# Shaping a minibinder against a barstar domain

The starting design is a 65-residue minibinder with three helices. Helices 2 and 3 lie against the target, while helix 1 and the C-terminal tail touch the edge of the site. The target is a bacterial barstar (barnase inhibitor) domain-containing protein.

Target sequence: MDLPVLVIDGAEFSDFDGFAREFSKLLAGHTWSGNLDAFNDILRGGFGTPEGRWVLRWRHSERSRAALGYAATIDRLEGLLRTAHPSNRAAIRARIERARLSAGPTLFDELVEIINDNDVVLDLH

Starting binder sequence: SALERRLATRRGRREVRREVRAAARRLQRRLRAAGLSPAATNRIVVEFKETTYRILIEEFGLPQL

The two are predicted to dock like this:
Amino acid sequence: MDLPVLVIDGAEFSDFDGFAREFSKLLAGHTWSGNLDAFNDILRGGFGTPEGRWVLRWRHSERSRAALGYAATIDRLEGLLRTAHPSNRAAIRARIERARLSAGPTLFDELVEIINDNDVVLDLH
Amino acid sequence: SALERRLATRRGRREVRREVRAAARRLQRRLRAAGLSPAATNRIVVEFKETTYRILIEEFGLPQL
Repeated sequence: MDLPVLVIDGAEFSDFDGFAREFSKLLAGHTWSGNLDAFNDILRGGFGTPEGRWVLRWRHSERSRAALGYAATIDRLEGLLRTAHPSNRAAIRARIERARLSAGPTLFDELVEIINDNDVVLDLH
Repeated sequence: SALERRLATRRGRREVRREVRAAARRLQRRLRAAGLSPAATNRIVVEFKETTYRILIEEFGLPQL
């Protein structure tokens, strides 16, 4: 039983912006800027990704795990804090503090969780 | 605002996310019916989603992933 396979390669990027560019190549003529709420919606299919179940093959995923570690996580969260609605600021600061202690999920972990929460088979290589 | 109050509950957040997805599907269908290619349609629809979630998060307090 062969599900559609889309490939992203951890050798082709070294930060979150690079991940966004490489993931965008899978989206059939459009660019995703890295908004994770939109990412979650895109993974449900029909906007460049397959409608049903499909496989996301992540080659060299250990490189991505290293590149999207706690430092990248803090960088992203600090960026979010600059434009955050007041009601979100305390939660973002708490996430930053945990990441500074090397605790809680990294950005890589969060991406994997979002992918696994949708109808996508994640294949880490 | 009324939207902010709606986004304060789990039910309201779920309803708004569903409405965004439904609006994106309607936009997609209308652009394709108007003759846009799949690629051009997808570009516009993804941009619609990103802009909509950015506004909901930054201006109305939707909790952020």

Helices 2 and 3 gather around the target's Phe47 and place positive side chains beside its Asp37 and Asp41. Helix 3 also meets the target loop carrying Trp32 and Ser33. All structures here come from models, and the effects on binding are predicted from them, not measured. Edits always name binder positions.

## Helix 2 and the middle of helix 3

What does A24V, a larger side chain on helix 2, do? Predicted affinity falls. The binder's Ala24 rests against the target's Phe47, and the mutant cannot be placed reliably on the target. Branched valine may need more room than the ring leaves.

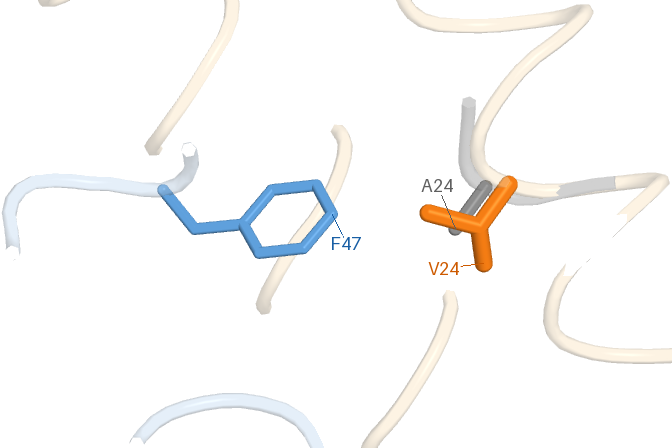
A24V beside target Phe47, with the old side chain gray, the new one orange and target residues blue. Dashes in these pictures mark polar contacts in a single prediction; the text counts only contacts that most of the models share.

How does R17N, earlier on the same helix, fare? Computed binding goes down. The binder's Arg17 forms a salt bridge with target Asp37. Asparagine is shorter and neutral, so losing that pairing is a plausible cause, though the mutant's position is uncertain.

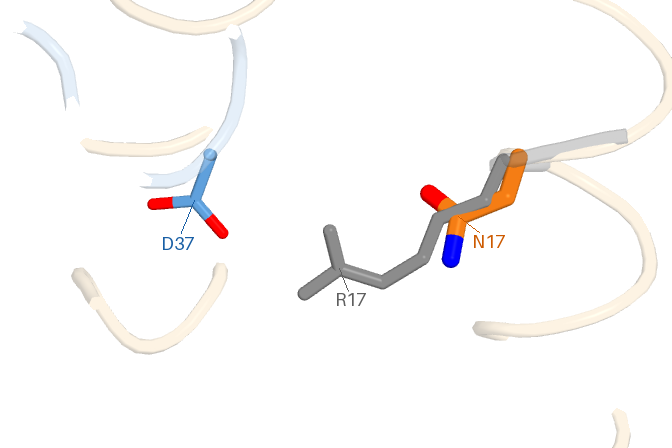
R17N near target Asp37, with the mutant laid onto the earlier design's pose.

What happens when E50Y puts an aromatic ring on helix 3? Predicted affinity decreases sharply. The binder's Glu50 lies against target Trp32 and Ser33, hydrogen bonding to the serine's side chain and backbone. No dependable pose emerges for the mutant, but bulky tyrosine probably cannot reproduce a carboxylate's fit to this loop.

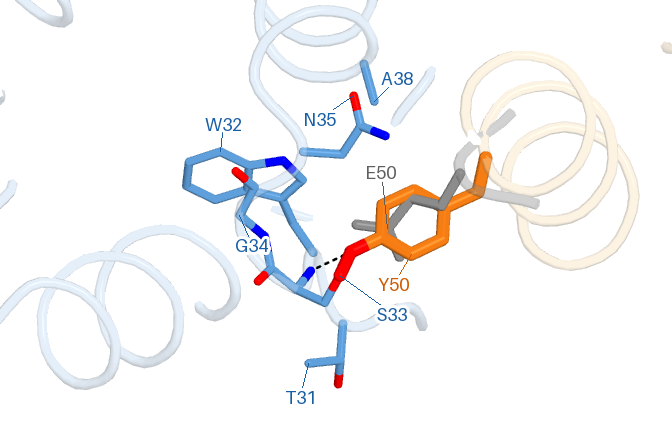
E50Y at the target loop from Thr31 to Asn35, with Ala38 nearby.

## The far end of helix 3

What comes of making a hydrophobic position polar with I57Q? Predicted affinity rises greatly, and this mutant becomes the best design so far. Where Ile57 simply leans on target Asp37, Gln57 hydrogen bonds to target Asn35 and Asp37, and its backbone bonds to target Asn88. An amide seems better suited to this polar patch. Elsewhere, binder Asn42 and Glu50 gain bonds to the target backbone, while binder Arg25 loses its salt bridge to target Glu51.

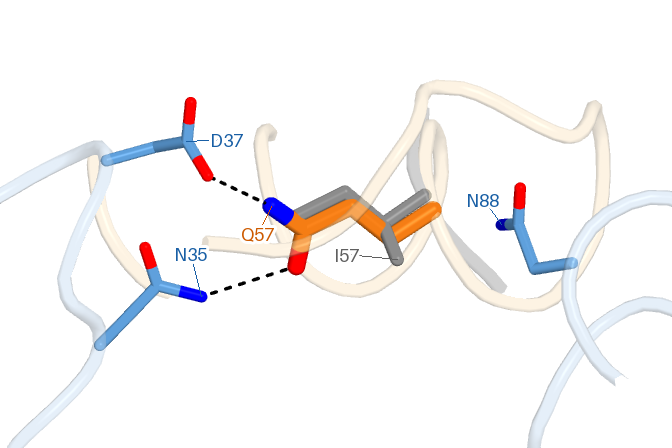
I57Q among target Asn35, Asp37 and Asn88.

With Gln57 carried forward, what does the neighbouring edit E58H do? Computed binding goes down steeply. The binder's Glu58 sits against target Thr83 and hydrogen bonds to it, whereas histidine only grazes target Thr83 and His85. The backbone bond from binder Gln57 to target Asn88 also disappears. The lost hold on Thr83 is a likely cause.

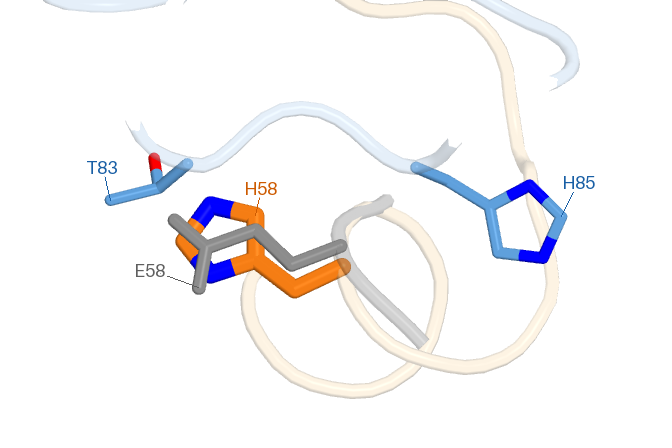
E58H beside target Thr83 and His85.

How does Q57V compare with the glutamine? This edit is expected to reduce affinity, so Gln57 stays. Valine's side chain cannot hydrogen bond, and it makes only faint contact with target Asp37, His85 and Asn88. Binder Glu50 also loses backbone partners at target Gly34 and Asn35. Like isoleucine, valine appears too nonpolar for this spot.

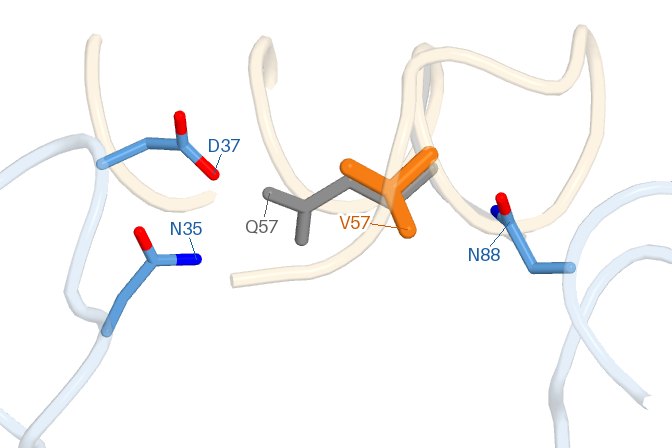
Q57V with target Asn35, Asp37 and Asn88.

## Around the target's Asp41 and Phe47

What follows from removing a helix 2 charge with R21L? Predicted affinity holds about steady, and the edit is not kept. The binder's Arg21 forms a salt bridge with target Asp41 but also sits near the positive target Arg44. Leucine gives up both and touches target Phe47, so the gains and losses may cancel.

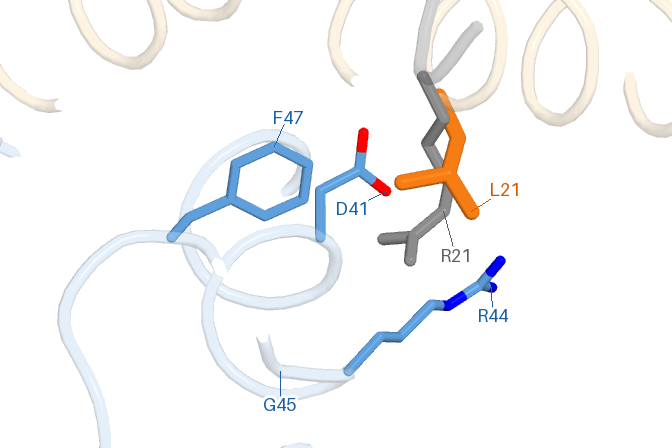
R21L near target Asp41, Arg44, Gly45 and Phe47.

And what of a similar swap on helix 3, K49L? Predicted affinity increases, so the best design so far now carries I57Q and K49L. Like Lys49, the binder's Leu49 lies against target Asp41 and Phe47, though the salt bridge to Asp41 is gone. Binder Arg43 also picks up contact with target Gly29. Burying a charge is costly, which may explain why a nonpolar side chain does better beside the ring.

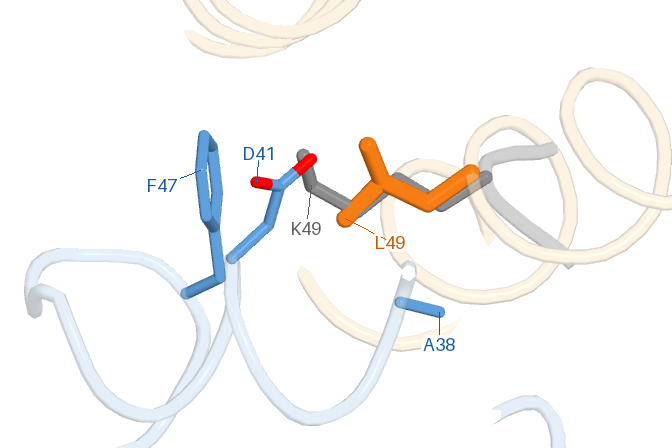
K49L beside target Ala38, Asp41 and Phe47.

Does N42T, early in helix 3, make a difference? Computed binding is about unchanged. The binder's Asn42 hydrogen bonds to the backbone of target Ala28, Phe47 and Gly48, while threonine just nestles against target Gly29 and Gly48. Other contacts shift both ways, and a new salt bridge from binder Arg32 to target Glu51 may offset the losses. Asn42 stays.

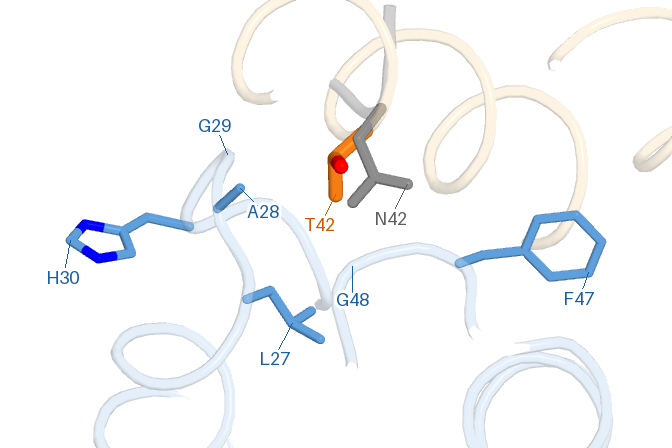
N42T between the target's Leu27 to His30 stretch and its Phe47 and Gly48.

## The tail and the rim

What does adding a hydroxyl with F60Y do at the end of helix 3? Predicted affinity hardly moves, and Phe60 remains. Either ring only brushes target His85, leaving the hydroxyl with no evident job.

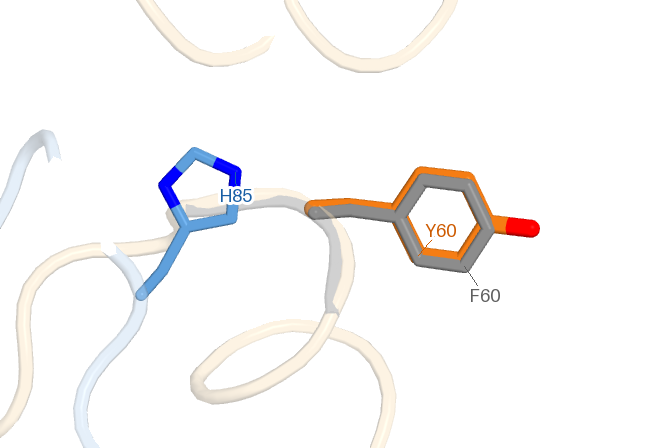
F60Y near target His85.

How does the tail respond to Q64V? The edit is expected to leave affinity much as it is, and it is set aside. Valine adds nonpolar contact with target Leu80 and Ile92, to no clear benefit. Both residues bond to target Arg95 through the binder's backbone, which needs no particular side chain.

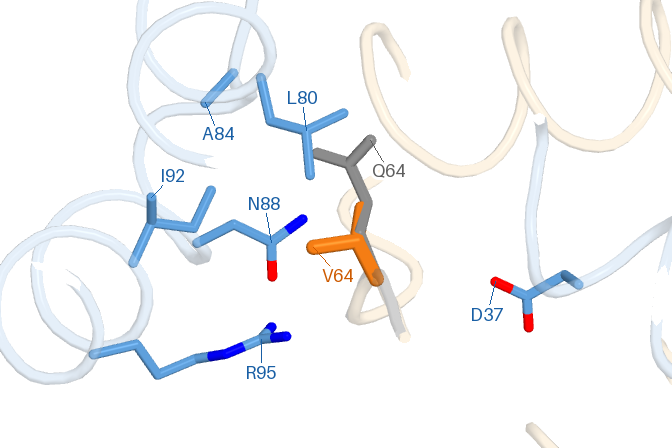
Q64V with target residues including Leu80, Ile92 and Arg95.

What about L65H at the binder's tip? Computed binding stays level, so Leu65 is retained. Leucine touches target Leu36 and Asp37. Histidine keeps the Leu36 contact and the backbone bond to target Arg76, reaches target Ile114, and adds hydrogen bonds with target Glu110 and Arg95. The contacts do not explain why these additions bring no gain.

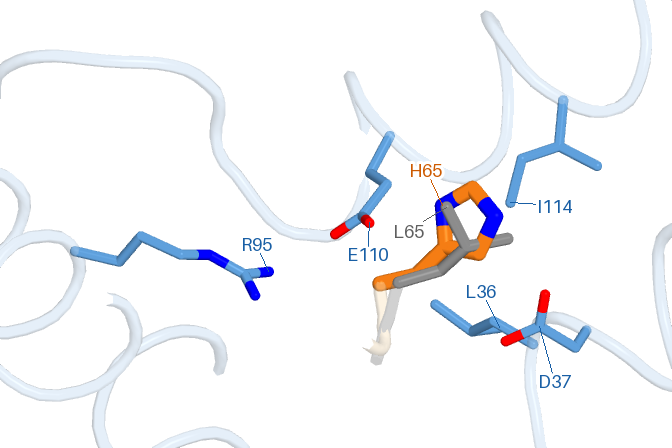
L65H among target Leu36, Asp37, Arg95, Glu110 and Ile114.

Back on helix 3, what does the nonpolar edit N42V do? Predicted affinity is essentially the same, and the edit is dropped. Valine trades the hydrogen bonds of Asn42 for close contact with target Ala28 and Gly48. Together with the threonine mutant, this suggests those bonds are replaceable.

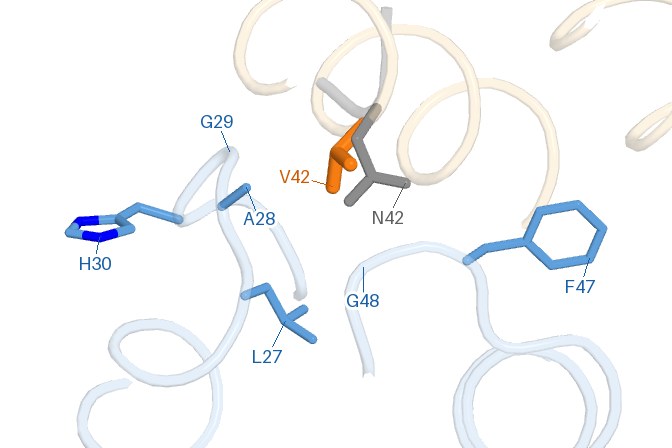
N42V beside target Leu27 to His30, Phe47 and Gly48.

Does neutralizing a helix 1 charge with E4Q matter? There is no appreciable change in computed binding, and Glu4 stays. Its hydrogen bond to target His85 fades to a glancing touch with glutamine, so this peripheral bond probably contributes little.

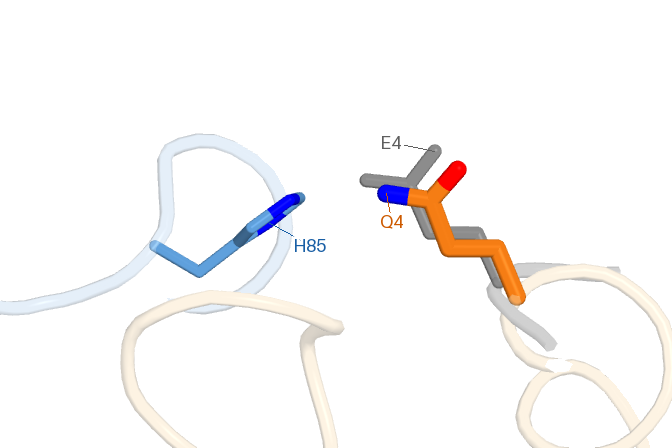
E4Q next to target His85.

## The binding face of helix 3

What happens when Q57E turns the amide into an acid? Predicted affinity remains about where it was, and Gln57 is kept. Glutamate loses the bonds to target Asp37 and Asn88 and brings a like charge near Asp37, yet it still hydrogen bonds to target Asn35. That bond, shared by glutamine and glutamate but absent with isoleucine and valine, may be what counts here.

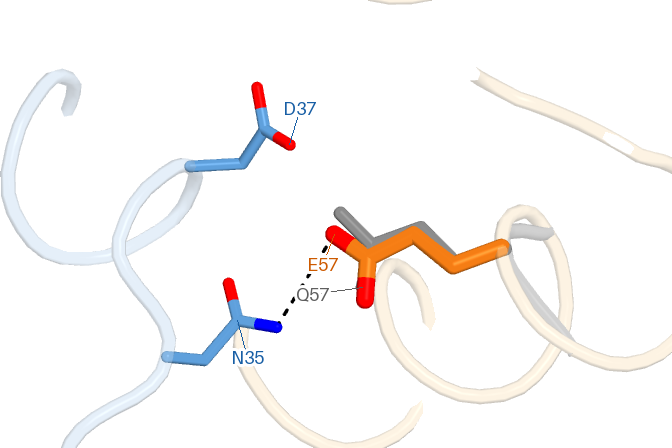
Q57E beside target Asn35 and Asp37.

How does a shorter nonpolar side chain, L49V, compare? Predicted affinity falls, so Leu49 stays. Valine touches target Ala38 instead of target Asp41 and Phe47. Taken with the lysine result, this suggests that the position needs both nonpolar character and enough length to reach the ring.

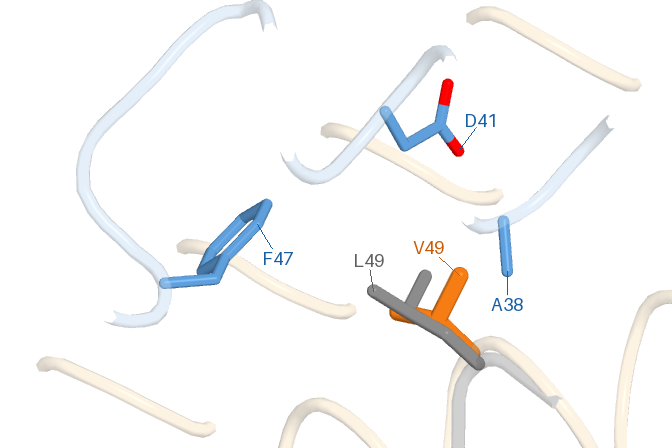
L49V with target Ala38, Asp41 and Phe47.

## Near the binder's termini

What does a proline in helix 1, E4P, do? Computed binding shows little change, and the edit is not adopted. The bond to target His85 is lost, and proline finds no lasting contact. Proline is often tolerated in a helix's first turn, and the lost bond again looks dispensable.

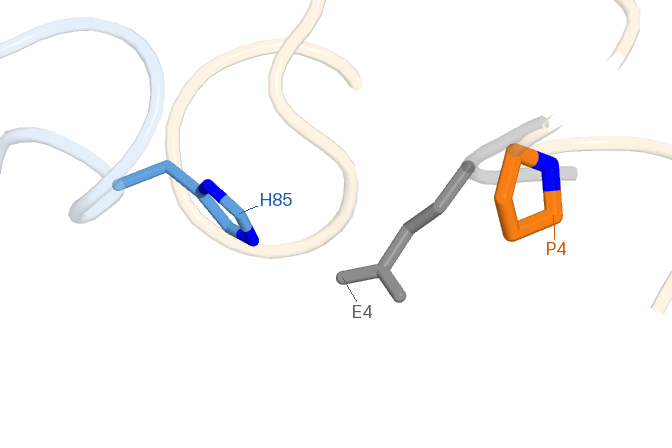
E4P near target His85.

How does a large ring in the tail, L62W, fare? Predicted affinity neither rises nor falls noticeably, and Leu62 remains. Tryptophan preserves the backbone bond to target Asn88 and also lies against target Asp37, hydrogen bonding to it. Why this brings no benefit is not clear from the contacts.

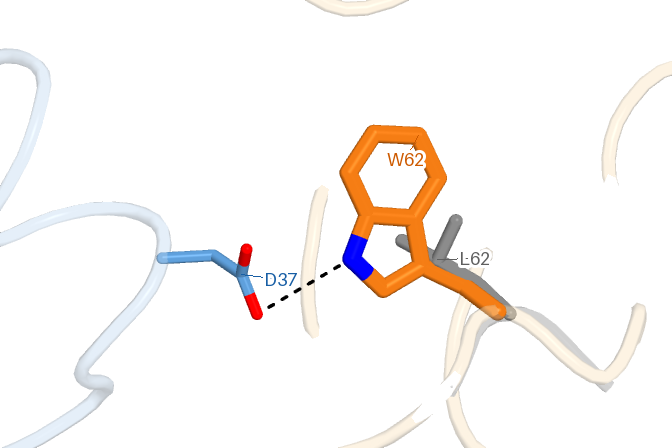
L62W beside target Asp37.

## What this target wants from a binder

The best design overall carries I57Q and K49L, and its predicted affinity is far above that of the starting design.

Final binder sequence: SALERRLATRRGRREVRREVRAAARRLQRRLRAAGLSPAATNRIVVEFLETTYRILQEEFGLPQL

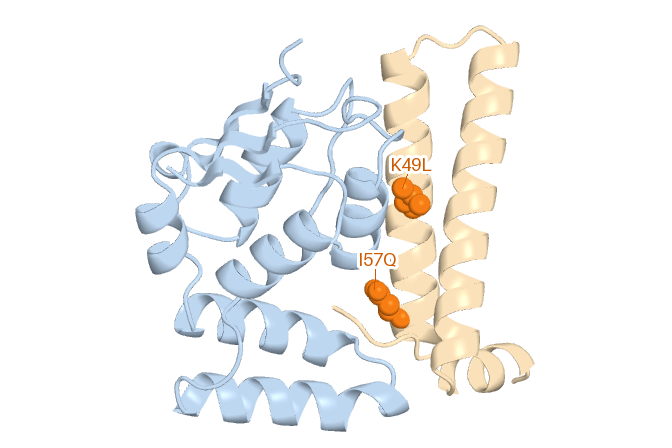
The final complex, with the target pale blue, the binder pale orange and the side chains changed by K49L and I57Q as orange spheres.

The predictions favor an interface carried mainly by helix 3. Binder position 57 does best with a polar side chain that reaches target Asn35, either glutamine or glutamate. Position 49 favors leucine, nonpolar and long enough to meet target Phe47. Binder Glu50, at the target's Trp32 loop, and binder Glu58, at target Thr83, look worth preserving. So do the small Ala24 and the positive Arg17 on helix 2, although each of these four is compared with only one alternative.

The predictions argue against tyrosine at binder position 50, histidine at 58, asparagine at 17, valine at 24 or 49, and branched nonpolar residues at 57. Binder positions 4, 21, 42, 60, 62, 64 and 65 tolerate the edits tried, and extra contacts in the tail do not by themselves raise predicted affinity.